# A nanobody against a U-box protein

The starting design is a nanobody (VHH) that sits against a helix and neighbouring loops of a U-box domain-containing protein from Adineta steineri. The target sequence may be just one domain of that protein. All structures and outcomes here are computed predictions about the interface, not measurements.

Target: MENFKSLTCPITLARFIEPVIGSDCHTYERSAIVEWLQKHQTSPMTCQLMSIDSLRPNLAIKNLIDEISEITKTHQNSIPTDITPQIISDRPPPIPPRQSSKSINLDFR

Starting design: QVQLQESGGGLVQPGGSLRLSCAASGFTVSDSLITWVRQAPGEGREWVSYIGPTVDTPYYADSVKGRFTIARDNVKNTLYLLMDSLKSDDTAVYYCARPEPRSSRSRGGGLSYVWGQGTQVTVSS

The predicted pose of the binder on its target:
């Protein structure tokens, strides 16, 4: 399990799924940089103005990620070991999903 | 003053479950991207999961997908990581982190992170 920083989004700390490059020449996860720019209007790395419209797919990083994923799947040759449906004492969701912009849920413990 | 504090770790047998908490102060969890990472003994940090602020869509590392669930509690201002079907490979210190912009007036710019102190999860038979 290799931990390559060039394959890691600086905002999320996660491996890229959908890498995009900004006008600042840095690569980000698409969903994360879009949300960042909606709030900050500036590059996370340079603090200069940057727009969502300037984002472009980083195909080189995307292709590399896809190649690593293909190698990993071939090497593992793994399927989830437990595909059988489990008889569950259904775990309740720990927190209901938010459905509105209002936070009125008082039943969390 | 932005702070994060993890809790809920412990010793559990393989196949067991735990719920980790990441309590936030100084900001609202619904307005921030927050990520879970873990660090096993002698290894680097490994990303586990994150959830973004606007679209309540969680993302998971392949190694935990289907077993872990990230969730927000906006009333308690707390992020959770529900861990099911735990394996020995899940033994690690778990941290939550929030990216934070440096002042745009600083020449250095760029990102920093607020980290919690971590909570130990040990999966051992």
């Amino acid at each position: 399990m290799e931990n390559f920083k060039s394959l890691t989004c600086p905002i999320t700390l996660a491996r890229f799924i959908e890498p995009v490059i900004g006008s600042d020449c840095h690569t980000y996860e698409r969903s994360a940089i879009v949300e960042w720019l909606q709030k900050h209007q500036t590059s996370p790395m340079t603090c200069q103005l940057m727009s969502i419209d300037s984002l472009r797919p980083n195909l080189a990083i995307k292709n590399l990620i896809d190649e690593i994923s293909e190698i990993t799947k071939t090497h593992q040759n793994s399927i989830p070991t437990d595909i059988t449906p489990q008889i569950i004492s259904d775990r309740p969701p720990p927190i209901p999903p938010r459905q509105s912009s209002k936070s009125i849920n008082l039943d969390f413990r | 003053q932005v702070q994060l504090q993890e809790s809920g770790g412990g010793l559990v047998q393989p196949g067991g479950s735990l719920r980790l908490s990441c309590a936030a102060s100084g900001f609202t969890v619904s307005d921030s991207l927050i990520t879970w990472v873990r660090q096993a003994p002698g290894e680097g940090r490994e990303w586990v999961s994150y959830i973004g602020p606007t679209v309540d869509t969680p993302y998971y590392a392949d190694s935990v997908k289907g077993r872990f669930t990230i969730a927000r509690d906006n009333v308690k201002n707390t992020l959770y990581l529900l861990m099911d079907s735990l394996k020995s490979d899940d033994t690690a210190v778990y941290y939550c982190a929030r990216p934070e912009p440096r002042s745009s007036r600083s020449r250095g710019g760029g990102l920093s992170y607020v980290w919690g102190q971590g909570t130990q999860v040990t999966v051992s038979s």

Numbering runs sequentially along each chain, not by an antibody scheme. Residues belong to the binder unless labelled as the target's.

Binder L33, W47, Y50, Y113 and W115 surround target T12, L13 and A14, while T35 and Y113 hydrogen-bond to that loop's backbone. On the helix, P53 and T54 rest against target E35, and the backbone of D31 bonds to target K39. In CDR3, P101 meets target W36 and H40, and L111 nestles among target P10, I11, W36 and P44.

Each variant is made from, and compared with, the best design so far, called the parent.

## CDR2 and the target helix

Problem: What does I51Y/P53A/G109M do to the binder's affinity for the target?

Solution: It raises the predicted affinity, and this variant becomes the parent. In CDR2, P53 lies against target E35, whereas the smaller A53 only grazes it. Position 51 has no steady contact before or after, and CDR3 position 109 merely brushes target M45 in both forms. The binder shifts on the target. Removing proline frees a backbone NH and may let CDR2 settle more comfortably, but the three changes cannot be credited separately.

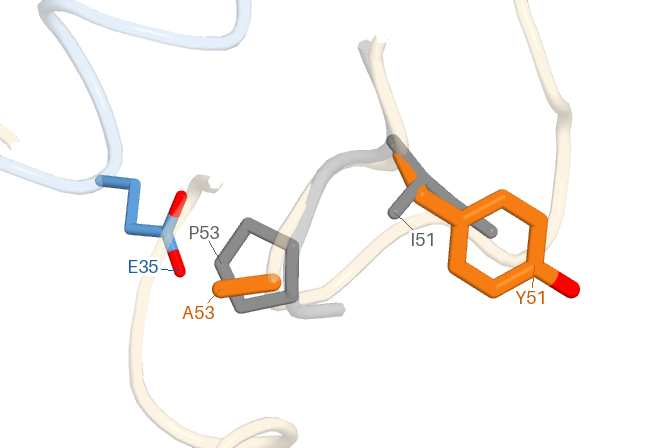
P53A and I51Y near target E35, with the old binder laid onto the new pose, old side chains in gray, new ones in orange and the target in blue. These views use one predicted model apiece and draw its polar contacts as dashes; the text goes by what most predictions agree on, which may be fewer bonds.

Problem: Suppose R102L/Y113H were present. Would this nanobody become a poorer binder of the target?

Solution: No, it is predicted to be a better one, and both CDR3 changes carry forward. R102 only skims target C47, while L102 lies against target M45 and C47, sulfur-containing side chains that suit a nonpolar partner. H113 keeps the tyrosine's contact with target L13, but its hydrogen bond goes to the backbone of target I11 instead of P10 as the pose adjusts. The shorter ring may fit this loop better, though either change could be responsible.

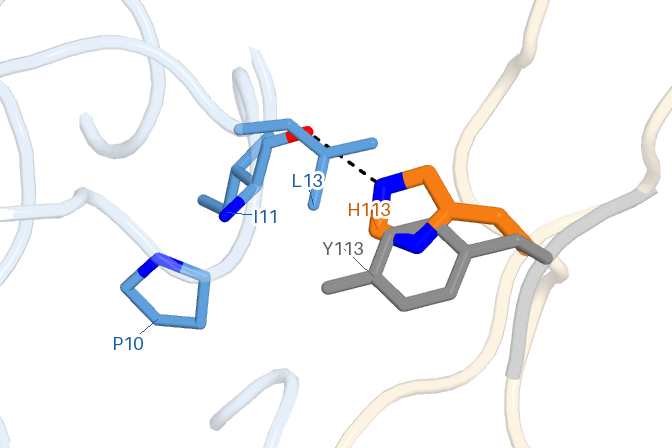
Y113H beside target P10, I11 and L13, with the old binder laid onto the new pose.

Problem: What does G52A/T54I do to the strength of the complex?

Solution: It weakens the modelled complex, so the parent stays. In the parent's CDR2, the backbone of T54 hydrogen-bonds to target E35; I54 only leans on that residue. Position 52 trades a faint contact with target E35 for one with target S31, and the binder moves, bringing L33 against target A32. An added methyl at 52 or a bulkier branch at 54 may push the loop out of hydrogen-bonding position.

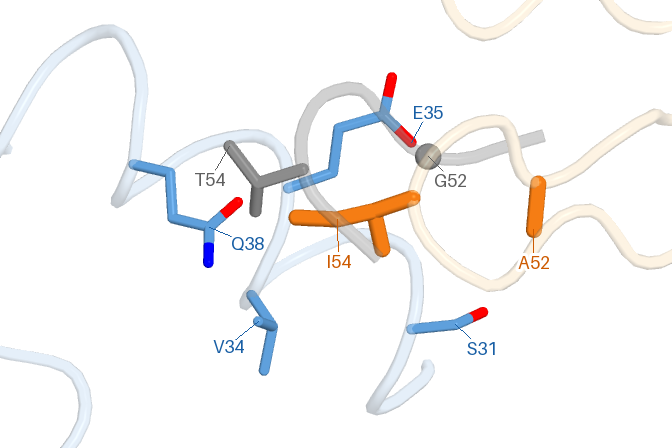
T54I and G52A with target S31, V34, E35 and Q38.

Problem: Does G52S/R107Y/L111P sacrifice binding strength?

Solution: Yes, predicted strength falls, and the variant is set aside. In CDR3, L111 reaches target I11, W36 and P44, whereas P111 meets target P10 and P44. Y107 gains just a glancing contact with target M45. In CDR2, the light touch of position 52 moves from target E35 to S31. The shifted binder gains contact between L33 and target A32, but A53 and T54 both lose their backbone bonds to target E35. Both replacements of G52 thus accompany lost bonds to the helix, suggesting that glycine's small size matters here.

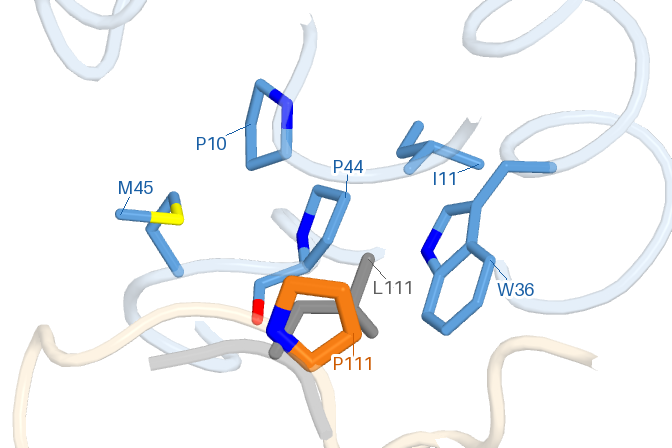
L111P among target P10, I11, W36, P44 and M45, with the old binder laid onto the new pose.

## Around the target's P10–A14 loop

Problem: Pick the word for the A53K/L111R/H113L variant's binding: stronger or weaker?

Solution: Far weaker, by prediction, and the parent is kept. No reliable pose emerges, so only the old contacts are known: A53 on target E35, L111 among target I11, W36 and P44, and H113 on target I11 and L13. Arginine would bring a charge into a nonpolar patch, leucine cannot make histidine's side-chain hydrogen bond, and lysine may crowd the helix. Any of these could contribute.

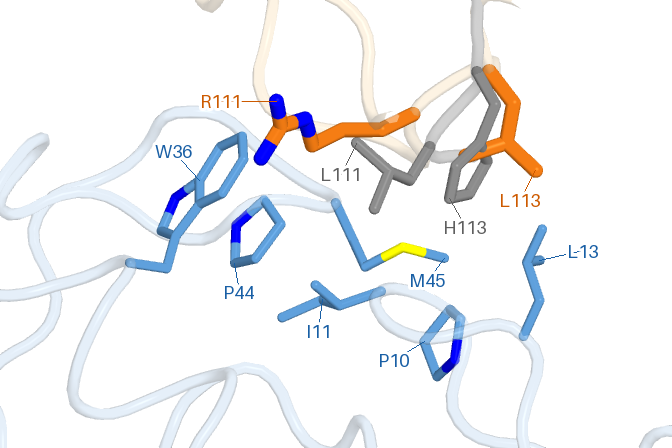
L111R and H113L laid onto the parent's pose, near target I11, L13, W36 and P44.

Problem: Can you tell whether S32F/L102F/H113Y damages the interface?

Solution: Yes, binding is expected to suffer, so these changes are dropped. Y113 still touches target L13, but now rests on target P10 and bonds to its backbone instead of that of target I11. F102 keeps target C47 and loses M45. CDR1 position 32 hardly reaches target K39 either way, and the altered pose puts L33 against target A32. The result fits a preference for histidine over tyrosine at 113 without isolating it.

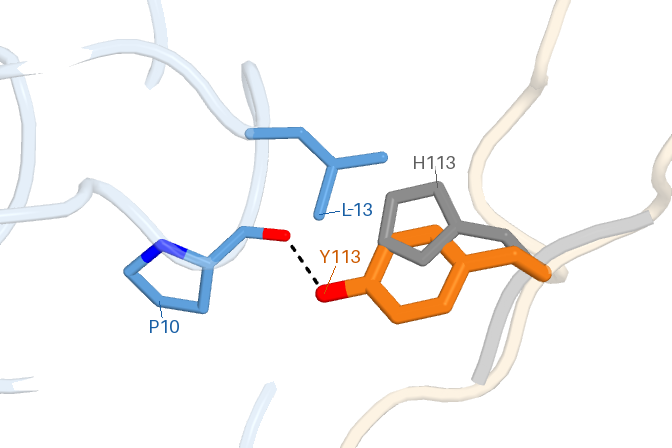
H113Y beside target P10 and L13, with the old binder laid onto the new pose.

Problem: What does Y50P/S104F/L111Y do to affinity for the target?

Solution: It lowers predicted affinity sharply, and the parent stands. The variant cannot be placed with confidence. In the parent, Y50 in CDR2 covers target T12 and A14, while S104 in CDR3 has no steady partner. Proline removes that aromatic cover and may distort the strand leading into CDR2. Tyrosine may also be too large for the space L111 fills beside target I11 and W36.

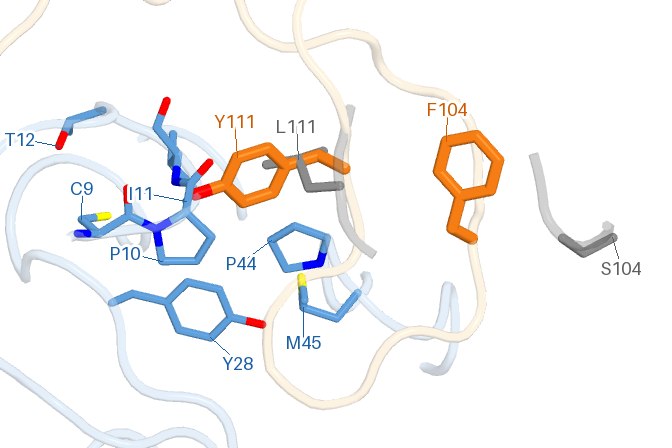
L111Y and S104F laid onto the parent's pose, with target P10, I11, Y28, P44 and M45.

Problem: Suppose Y50F/E100R/G110S were present. Would the nanobody bind more poorly?

Solution: Yes, computed binding is poorer, and nothing carries forward. F50 covers target T12 and A14 just as Y50 does. In CDR3, positions 100 and 110 keep their marginal contacts with target W36 and M45, respectively. The binder shifts and L33 meets target A32, but the contacts do not explain the loss. The missing hydroxyl, the reversed charge and reduced loop flexibility are all candidates.

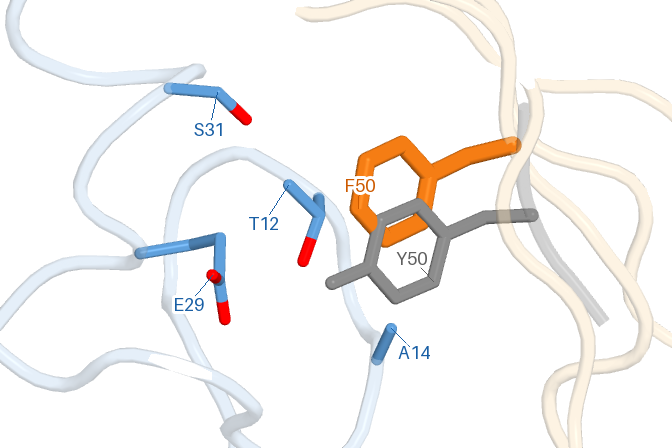
Y50F with target T12, A14, E29 and S31.

## The early part of CDR3 and position 50

Problem: What does L102S/S103P do to the strength of the complex?

Solution: Nothing notable in the prediction, so the parent remains. S102 gives up the leucine's contacts with target M45 and C47, and P103 loses a faint one with target C47. As the pose moves, P99 leaves target W36, but framework W47 meets target R15 and L111 forms a backbone-to-backbone hydrogen bond with target P44. These gains may offset the losses, or L102 may contribute little.

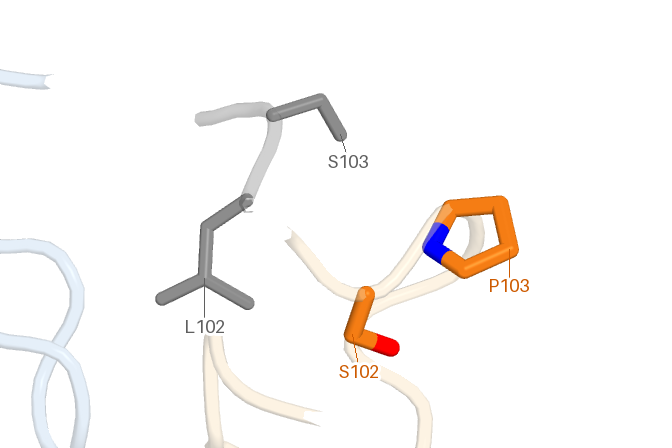
L102S and S103P, with the old binder laid onto the new pose and no target residue close enough to draw.

Problem: Does Y50K/R107I/G110S sacrifice binding strength?

Solution: Yes, a great deal of predicted strength is lost, and the parent is retained. There is no trustworthy pose to inspect. Of the three original residues, only Y50 makes substantial contact, with target T12 and A14; R107 has no steady partner and G110 just brushes target M45. A flexible, charged lysine is plausibly a poor substitute for a flat ring over these small side chains.

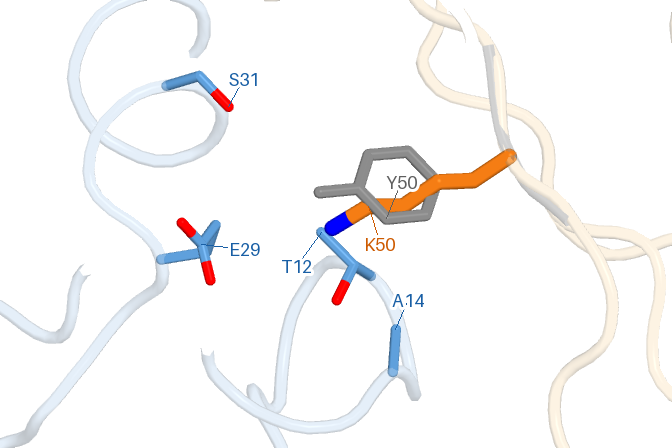
Y50K laid onto the parent's pose, near target T12, A14, E29 and S31.

Problem: Which word fits the S32T/Y50P/L102N variant's binding: stronger or weaker?

Solution: Much weaker, as modelled, so the variant is discarded. Its placement is too uncertain to give new contacts. In the parent, S32 only grazes target K39, and the contacts of L102 with target M45 and C47 appear dispensable in L102S/S103P. Suspicion therefore falls on removing Y50 from target T12 and A14, although that change is not tested alone.

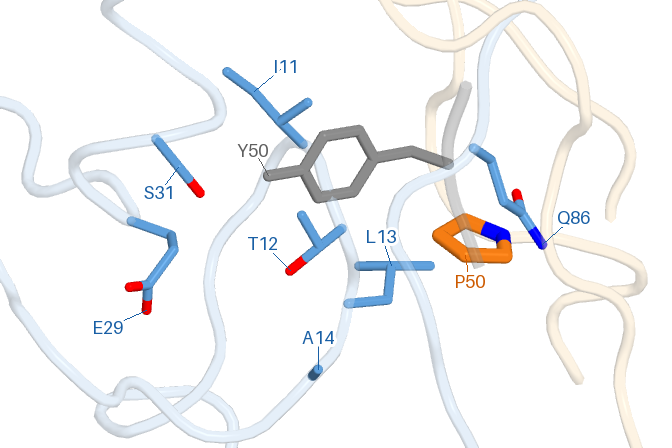
Y50P with target I11, T12, L13, A14, E29 and S31.

Problem: Can you tell whether P101A/S103D damages the interface?

Solution: Binding is expected to hold, and the parent is unchanged. P101 rests on target H40, whereas A101 rests on target W36, which P99 leaves as the binder shifts. D103 loses the serine's slight contact with target C47. Again W47 gains target R15, and L111 bonds to the backbone of target P44. This stretch of CDR3 seems able to trade contacts at little cost.

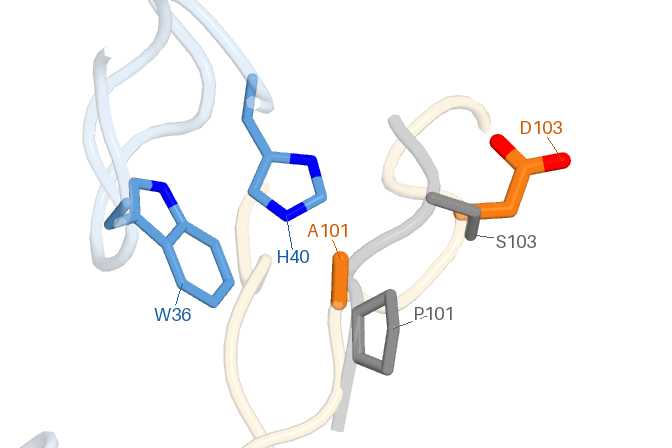
P101A and S103D with target W36 and H40, the old binder laid onto the new pose.

## The target's P44–C47 loop and the interface rim

Problem: What does G108H/L111P/H113F do to the binder's affinity?

Solution: Nothing meaningful; predicted affinity holds steady, and the parent stays. P111 touches target P10 and M45 in place of I11, W36 and P44. F113 loses the histidine's hydrogen bond but lies against target I11 and L13, while position 108 remains without a steady contact. The new pose brings R19, L33 and W47 against target F108, A32 and R15, respectively. This added packing may compensate, so neither L111 nor H113 looks strictly irreplaceable.

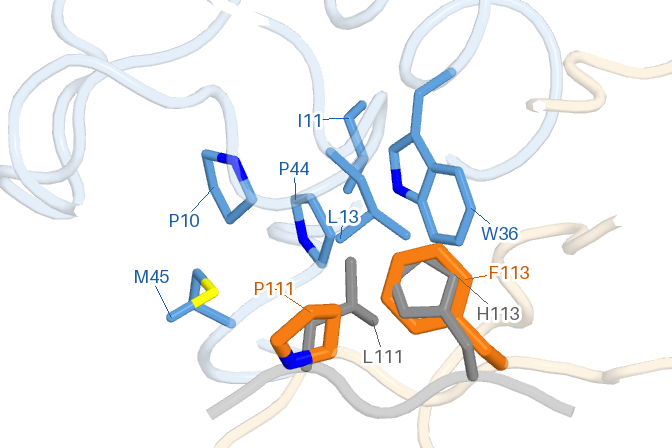
L111P and H113F among target P10, I11, L13, W36, P44 and M45.

Problem: Suppose V55E/L102R were present. Would this become a poorer binder?

Solution: No, it is predicted to be about as good, and the parent is kept. In a shifted pose, R102 retains target C47 but not M45. In CDR2, E55 skims target S31, where valine has no steady contact. Since arginine returns to 102 without evident cost, the earlier gain from R102L/Y113H may owe more to histidine, although V55E clouds the comparison.

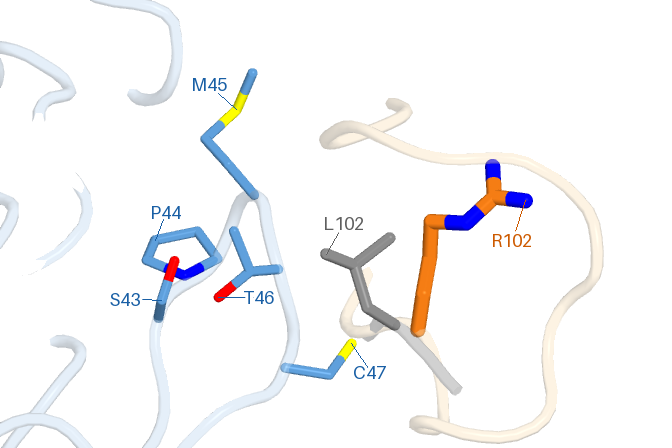
L102R beside target S43, P44, M45, T46 and C47.

Problem: What does Y59H/S103T do to the strength of the complex?

Solution: Computed strength is about the same, so neither change is adopted. Y59 in CDR2 lies against target I17, which the smaller histidine scarcely reaches. T103 loses the serine's faint contact with target C47, and the pose moves. Both contacts seem peripheral.

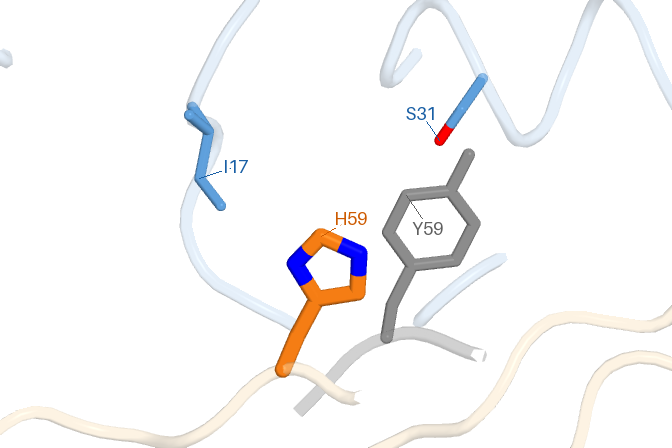
Y59H with target I17 and S31.

Problem: Does Y51I/L102Q/G110M sacrifice binding strength?

Solution: No, predicted strength improves, and this variant becomes the parent. Where G110 hardly reaches target M45, M110 settles against it. Q102 lets go of target M45 and C47, the restored I51 has no steady contact, just like Y51, and P99 leaves target W36 as the binder shifts. Pairing two flexible, nonpolar methionines is a plausible source of the gain, but the other changes may help by reshaping their loops.

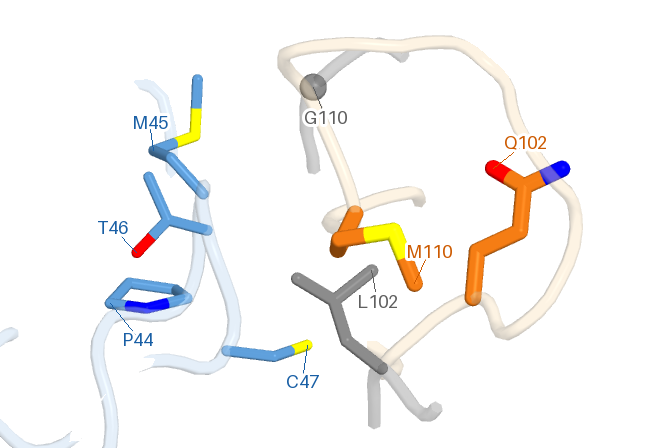
G110M and L102Q near target P44, M45, T46 and C47, with the old binder laid onto the new pose.

Problem: Pick the word for the Y50K/L111W variant's binding: stronger or weaker?

Solution: Far weaker in the prediction, so the parent stands. No dependable pose is found. In the parent, Y50 covers target T12 and A14, while L111 fits among target P10, I11, W36, P44 and M45 and bonds to the backbone of target P44. Tryptophan may overfill that hollow, and lysine removes the ring at 50. Their shares of the loss cannot be separated.

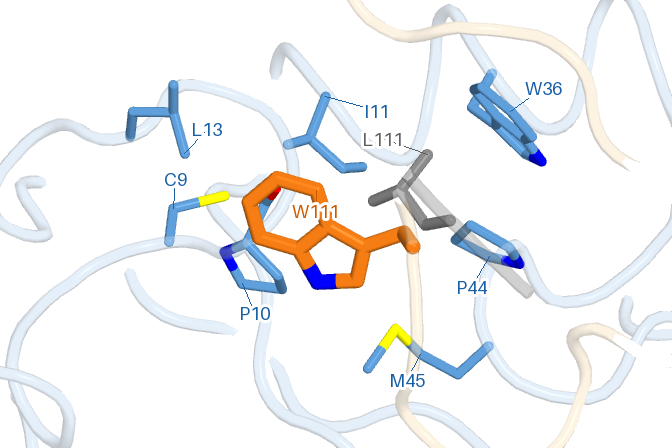
L111W laid onto the parent's pose, among target P10, I11, W36, P44 and M45.

## The whole interface

The best design overall is the Y51I/L102Q/G110M variant: QVQLQESGGGLVQPGGSLRLSCAASGFTVSDSLITWVRQAPGEGREWVSYIGATVDTPYYADSVKGRFTIARDNVKNTLYLLMDSLKSDDTAVYYCARPEPQSSRSRGMMLSHVWGQGTQVTVSS

It differs from the start by P53A/R102Q/G109M/G110M/Y113H. Its predicted binding is far better than the starting design's, and its interface is modelled with confidence.

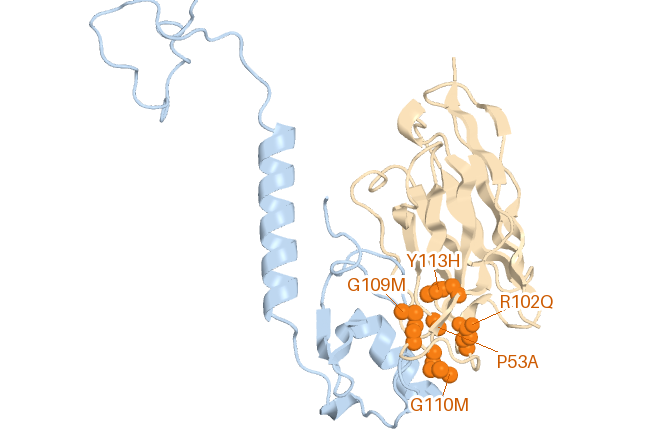
The final complex, with the target in pale blue, the binder in pale orange and side chains that differ from the start as orange spheres.

Along the target's P10–A14 loop, the predictions favor rings combined with hydrogen bonds to the backbone. Y50 covers target T12 and A14, H113 and W115 flank target L13, T35 bonds to target T12, and H113 bonds to target P10 and I11. At the helix, they favor a compact CDR2, with G52, A53 and T54, in which the backbone of positions 53 to 55 bonds to target E35. Around target W36, P44 and M45, they favor medium-sized nonpolar side chains: leucine at 111 and methionine at 110. Positions 59 and 101 to 103 appear more forgiving.

The choices to avoid, each seen only alongside other changes, are proline or lysine at 50 and arginine or a large aromatic at 111, with smaller predicted losses when G52 gains a side chain. Overall, the predictions favor keeping the tyrosine at 50, leaving the CDR2 backbone room to reach the helix, and filling the target's nonpolar hollow without crowding it.